The target is a DUF3022 domain-containing protein from Trinickia.

Target sequence: MTAALDVRPSVVEIEHALSKSFPYPSTAITHVTDSRGVVTIRVSWVASAATMSILDSRCALNLVFEPEATARYAALRGADRLRAREGLRTLAEDEVRAHLPTGDSDLTECNLTVGVRASTIDEAVRGRA

Starting nanobody, numbered sequentially along the chain: EVQLAESGGGLVEPGGSLRLSCAASGRISGIQQVGWGRQAPGKQRELVATILFDFLTNYVDSVKGRFTISRDNAKNTVYLQMNSLKPEDTAVYYCNALVQTGEDKYEHSWGQGTQVTVSS

Co-folded model of the target and the binder:
Amino acid sequence: MTAALDVRPSVVEIEHALSKSFPYPSTAITHVTDSRGVVTIRVSWVASAATMSILDSRCALNLVFEPEATARYAALRGADRLRAREGLRTLAEDEVRAHLPTGDSDLTECNLTVGVRASTIDEAVRGRA
Amino acid sequence: EVQLAESGGGLVEPGGSLRLSCAASGRISGIQQVGWGRQAPGKQRELVATILFDFLTNYVDSVKGRFTISRDNAKNTVYLQMNSLKPEDTAVYYCNALVQTGEDKYEHSWGQGTQVTVSS
């Protein structure tokens, strides 16, 4: 029987790292945890795409952590823990850069979802180039 | 209130280049997005280039590859480099900021505009 692990400090650390790329007050960063222990960190903002004239879009990036991923992060210490949360910040930037509509696309709402698995945490620690 | 000041407009021949500058001042906290819009005679104002956060740019197709938006955070200044200018780029160009003004309220702030004329 594994002792209960309080994952809230881990989630707060990751939210703080994300805020370096998605700064308050321009964005809202919140989280929920479901009954299975899946944590979803939601980064949301308002933007106008160039092709949407002046109309604004409400956008979000959802990072969905499997319980094993949250536990994997929580077990890290020192430099590995820092590398993991910085790697997650970079992942978030890359997903937004790669998947938001660009150009003349007509966009009324934009939502992205990225699954974070234990292997995602391991990759973030390694700082994959 | 955010104040935006444009400069760099003018008259240029087709194929020429201009660089527009926009300095932001006043209450700059809450700036979500900066960009450039333009309004040609008889047309609605349109955003043509935006930069969100410090890393995410977007352009309308008619200016892609010719216009480049950039930001100097130390100076709170946004630039629009316009190359290979065409007569259809003739417009008043406005700096734009999308600014959070309340908990869930967002407003566009616009500068006074600078005229760009591309004339053969």

Nothing here was measured in the lab: all structures and binding effects are computational predictions.

Trial 1 makes N58R in CDR2 and Y106L in CDR3. The binder's Asn58 rests on target Thr102 and hydrogen-bonds to the Gly103 backbone, while its Tyr106 lies against target Val46. The modelled interaction gets stronger, and this design becomes the parent. In a shifted pose, Arg58 keeps Thr102 and bonds to the target's Leu100 backbone, and Leu106 touches Val46 and Ser48. Arginine's reach and leucine's fit may both help, but their effects cannot be separated.

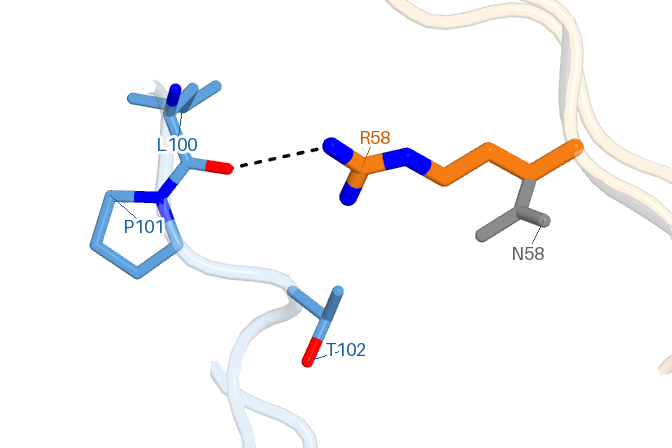
N58R near target Leu100, Pro101 and Thr102, with the old binder laid onto the new pose (old side chain gray, new orange, target blue). In every panel, a dashed line is a polar contact in that particular model; the discussion ignores those that don't recur across predictions.

Trial 2 changes CDR1 with Q32P and Q33N. The parent's Gln32 contacts target Ser26 and hydrogen-bonds to the Val46 backbone, whereas Gln33 only grazes target Ser48. The pair is predicted to be severely damaging, and no reliable pose emerges. Proline cannot donate a hydrogen bond and restricts the backbone, so it is a plausible culprit.

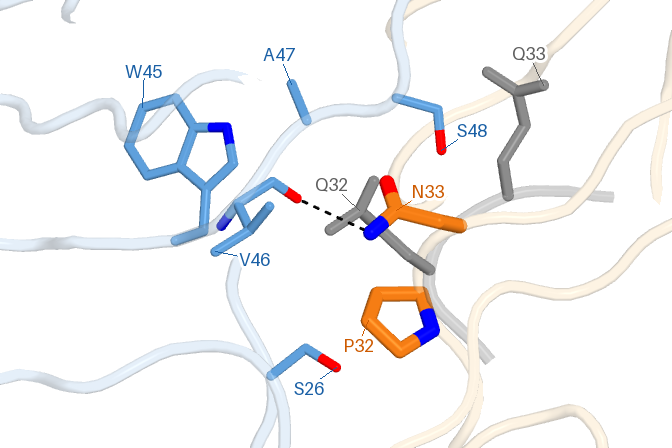
Q32P and Q33N with target Ser26 and Trp45 through Ser48.

Trial 3 combines L52T and L106H. The binder's Leu52, in CDR2, hardly reaches target Leu100, and its Leu106 sits on target Val46 and Ser48. Computed binding goes down sharply, and the nanobody cannot be placed with confidence. A polar ring may suit the valine surface poorly, though Thr52 could also disturb its own loop.

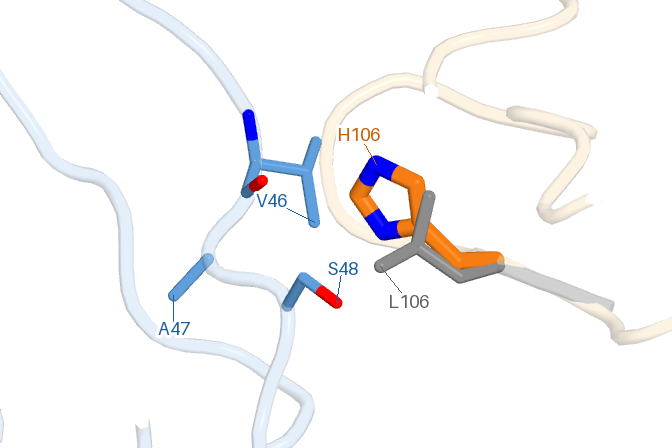
L106H near target Val46, Ala47 and Ser48, with the variant laid onto the parent's pose.

In trial 4, CDR3 receives K105R and L106I. Lys105 has no lasting contact with the target, while Leu106 covers target Val46 and Ser48. The variant ranks higher, and both mutations carry forward. Arg105 now leans on target Ile54, and Ile106 keeps leucine's partners. The gain could come from the added contact, a snugger fit of the branched isoleucine, or both.

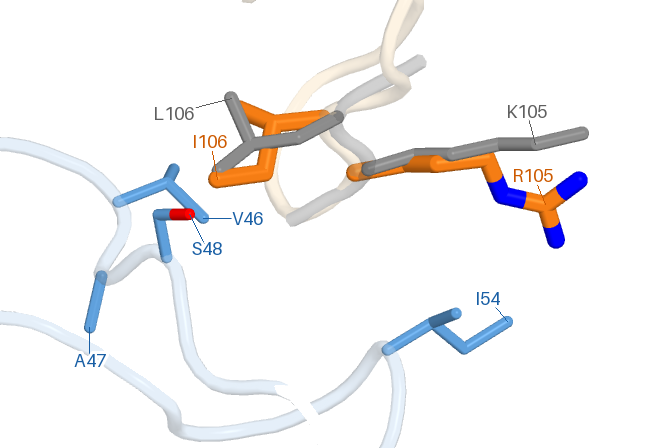
K105R and L106I with target Val46, Ala47, Ser48 and Ile54.

Trial 5 pairs Q32H with R58K. The binder's Gln32 engages target Ser26 and Val46. Its Arg58, in the current parent, touches target Thr102 and hydrogen-bonds to the backbone of Leu100 and Pro101. The modelled interaction gets weaker. His32 preserves glutamine's contacts, but Lys58 loses the Leu100 bond, and the pose shifts. Arginine's broad guanidinium group probably spans neighboring backbone carbonyls better than lysine's single amine.

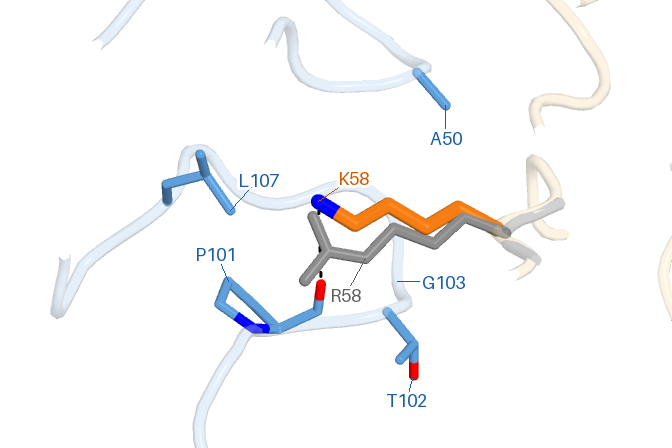
R58K near target Ala50, Pro101, Thr102, Gly103 and Leu107, with the old binder laid onto the new pose.

Trial 6 introduces R58V and I106F, replacing the arginine bonded to the target's Leu100 and Pro101 and the isoleucine on its Val46 and Ser48. Computed binding goes down. In an altered pose, Val58 touches target Ala50 and Thr102 without hydrogen bonding, and Phe106 keeps Val46 but trades Ser48 for Ser26. Either the missing bonds or the bulkier ring could be responsible.

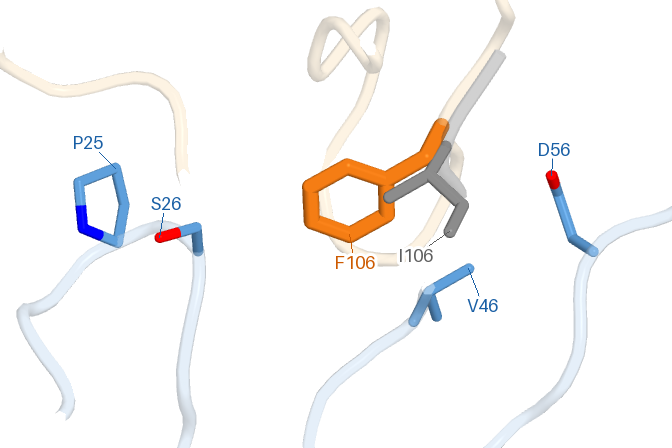
I106F near target Pro25, Ser26, Val46 and Asp56, with the old binder laid onto the new pose.

Trial 7 makes a single mutation, D54T, at a CDR2 aspartate that has no consistent target partner. It is predicted to be advantageous and joins the parent. Thr54 hydrogen-bonds to the backbone of target Lys20 and Ser21 and nestles against Ser21 and Pro23. Elsewhere, the binder's Ser29 picks up target Pro25. Threonine likely suits this helix end because its hydroxyl can donate to an exposed carbonyl, which a charged aspartate side chain cannot, while its methyl group adds packing.

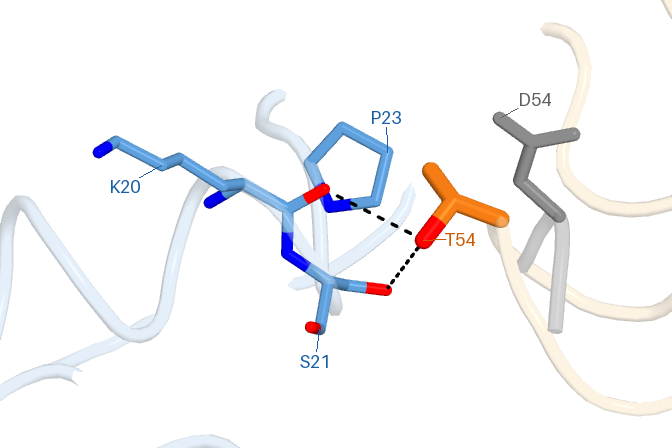
D54T with target Lys20, Ser21 and Pro23.

Trial 8 tests S29L and F55H. In CDR1, Ser29 touches target Pro25, and in CDR2, Phe55 lies among target Ser21, Phe22, Glu93 and Val96. This design ranks lower than the parent. Leu29 finds no stable partner, and His55 hydrogen-bonds to Glu93 and the Ser21 backbone but leaves Phe22 and Val96. The pose moves, and the binder's Thr54 loses its backbone bonds. New polar contacts apparently fail to repay the lost packing and bonds.

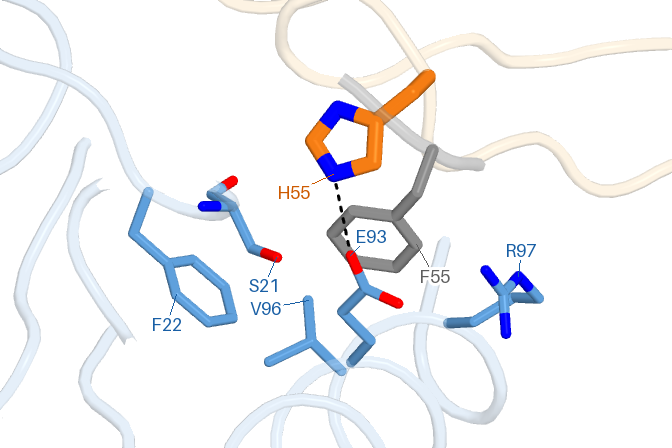
F55H with target Ser21, Phe22, Glu93, Val96 and Arg97.

Trial 9 brings S29V together with D104L. The binder's Ser29 rests on target Pro25, and its Asp104, in CDR3, forms a salt bridge with the target's own Arg58. The modelled interaction weakens. Val29 merely brushes target Pro23, and Leu104 lies against the target arginine with no charge to pair with it. Either loss may matter.

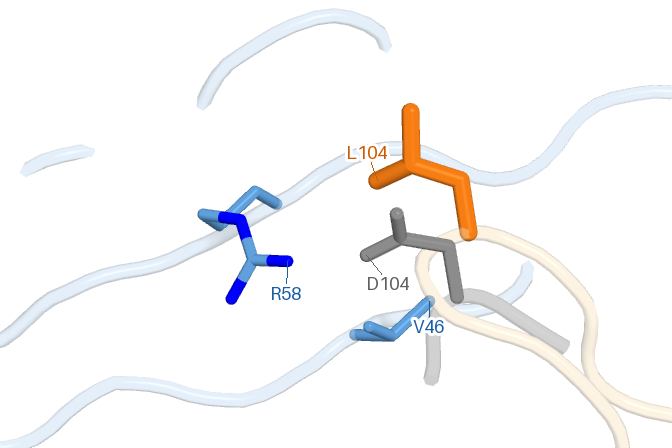
D104L with target Val46 and Arg58.

Trial 10 makes F53P and R58P in CDR2. The binder's Phe53 sits against target Phe22, Thr27 and Trp45, while its Arg58 holds the target loop from Leu100 to Thr102. Computed binding drops steeply, leaving no trustworthy pose. The prolines remove both an aromatic ring and a hydrogen-bond donor, and they may also distort CDR2.

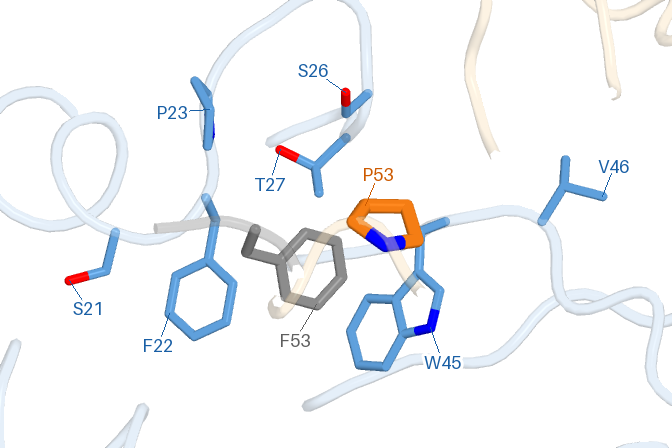
F53P with target Ser21, Phe22, Pro23, Ser26, Thr27, Trp45 and Val46.

Trial 11 applies I31S and L56W. Ile31 in CDR1 skims target Ser26, and Leu56 in CDR2 leans on target Arg97. The variant ranks far lower. Trp56 reaches many target residues, including Trp45, Val96 and Leu100, and Ser31 bonds to the backbone of Pro23 and Ser26. However, the pose changes, and the binder's Gln32 loses both Ser26 and Val46. The large indole may gain its contacts by pulling the nanobody out of a better arrangement.

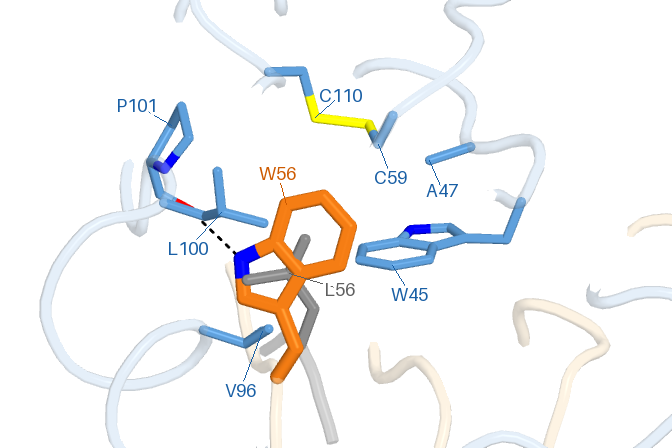
L56W near target Trp45, Ala47, Cys59, Val96, Leu100, Pro101 and Cys110, with the old binder laid onto the new pose.

In trial 12 the mutations are T54K and D104S. The binder's Thr54 bonds to target Lys20 and Ser21, and its Asp104 pairs with target Arg58. The modelled interaction gets much weaker. Lys54 makes no persistent contact, and Ser104 only just reaches target Val46 and Arg58. Lysine is probably too long and flexible to stand in for threonine, although the salt bridge disappears at the same time.

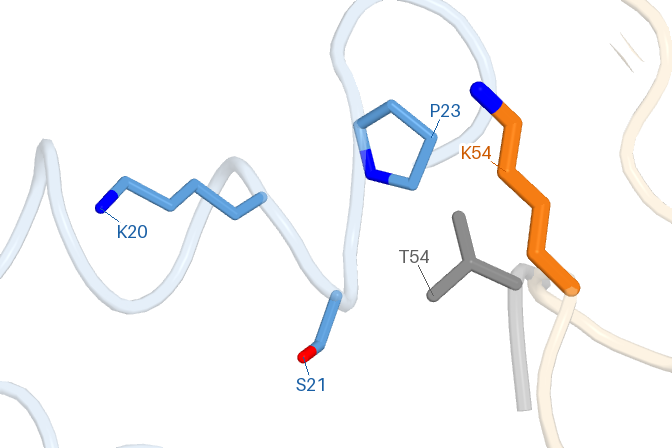
T54K with target Lys20, Ser21 and Pro23.

Trial 13 makes I106Y alone, restoring the starting residue where isoleucine contacts target Val46 and Ser48. It is predicted to be strongly damaging. Tyr106 keeps only Val46, and the binder's Ser29 slips off target Pro25. This isolates position 106 and suggests that a compact aliphatic side chain fits better than a ring, in line with the histidine and phenylalanine variants.

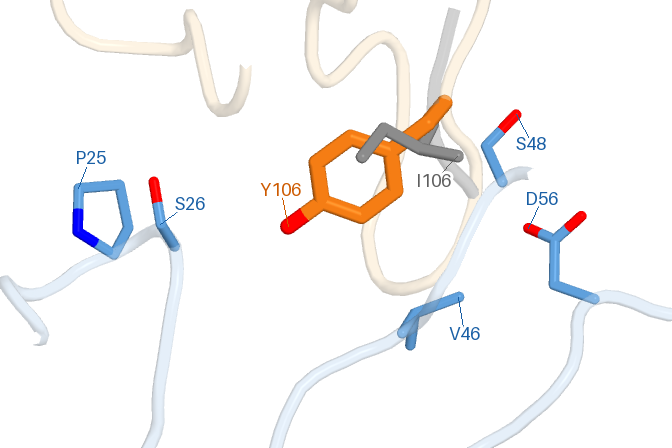
I106Y with target Pro25, Ser26, Val46, Ser48 and Asp56.

Trial 14 couples L52F with T54I. The binder's Leu52 is at the fringe of target Leu100, while its Thr54 bonds to the backbone of target Lys20 and Ser21. Computed binding goes down a long way. Phe52 makes fuller contact with Leu100, but Ile54 retains only packing on Ser21. Isoleucine branches like threonine yet lacks its hydroxyl, which points to the lost hydrogen bonds, though Phe52 may share the blame.

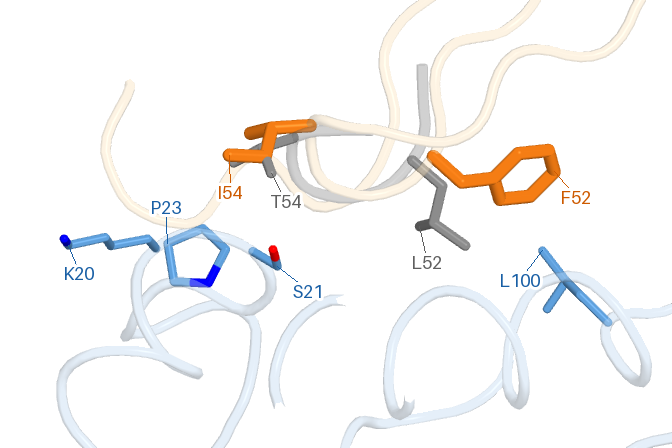
L52F and T54I with target Lys20, Ser21, Pro23 and Leu100.

Trial 15 combines D104G and I106Y, replacing the aspartate paired with target Arg58 and the isoleucine on target Val46 and Ser48. The design ranks lower, so the parent stands. Gly104 makes only glancing contacts, and Tyr106 again misses Ser48. The drop is smaller than with I106Y alone, which the contacts do not explain, so the salt bridge may not be essential.

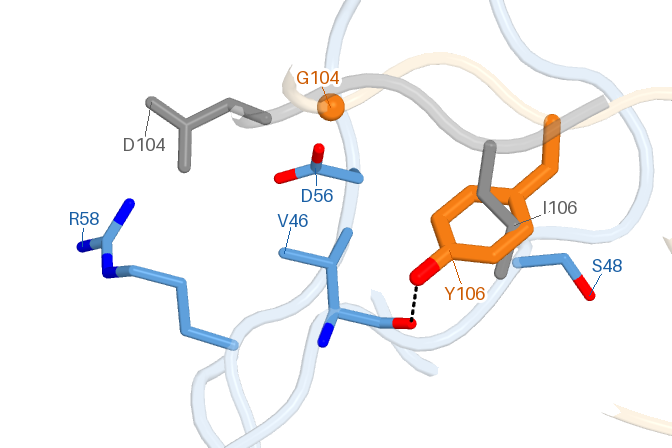
D104G and I106Y with target Val46, Ser48, Asp56 and Arg58.

The best design is the one from trial 7, carrying D54T, N58R, K105R and Y106I. It ranks far higher than the starting nanobody, and its predicted interface is moderately confident.

Final sequence: EVQLAESGGGLVEPGGSLRLSCAASGRISGIQQVGWGRQAPGKQRELVATILFTFLTRYVDSVKGRFTISRDNAKNTVYLQMNSLKPEDTAVYYCNALVQTGEDRIEHSWGQGTQVTVSS

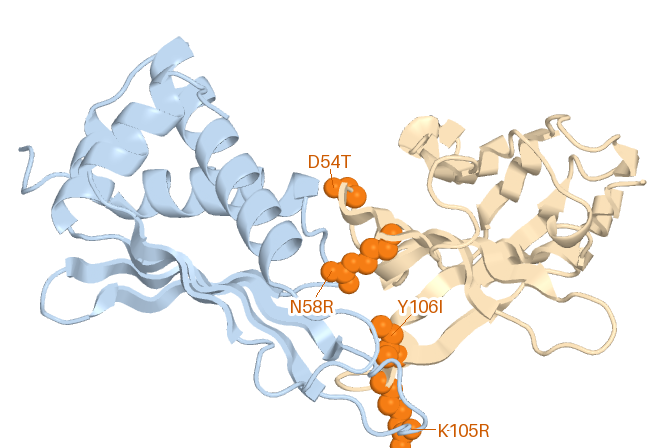
The final complex, with the target pale blue, the binder pale orange and side chains that differ from the start as orange spheres.

The predictions favor a binder whose CDR2 combines hydrophobic packing with hydrogen bonds to the target's backbone. The clearest preferences, each backed by a single mutation, are a small hydroxyl-bearing threonine at binder position 54, facing target Lys20 and Ser21, and a compact aliphatic residue such as isoleucine at 106, on target Val46 and Ser48.

The other preferences rest on paired mutations and are less certain. Phenylalanines at binder positions 53 and 55 cover the target patch around Phe22, Trp45 and Val96, leucine at 56 meets target Arg97, and arginine at 58 bonds to the backbone of target Leu100 and Pro101. In CDR1, a small serine at 29 touches target Pro25, and glutamine at 32 bonds to the target's Val46 backbone. In CDR3, aspartate at 104 complements target Arg58, while arginine at 105 is retained without a lasting contact in the final model.

The modelled results argue against rings at binder position 106, charged or purely hydrophobic residues at 54, prolines at 32, 53 or 58, and bulk at 56 that wins new contacts at the expense of the existing pose.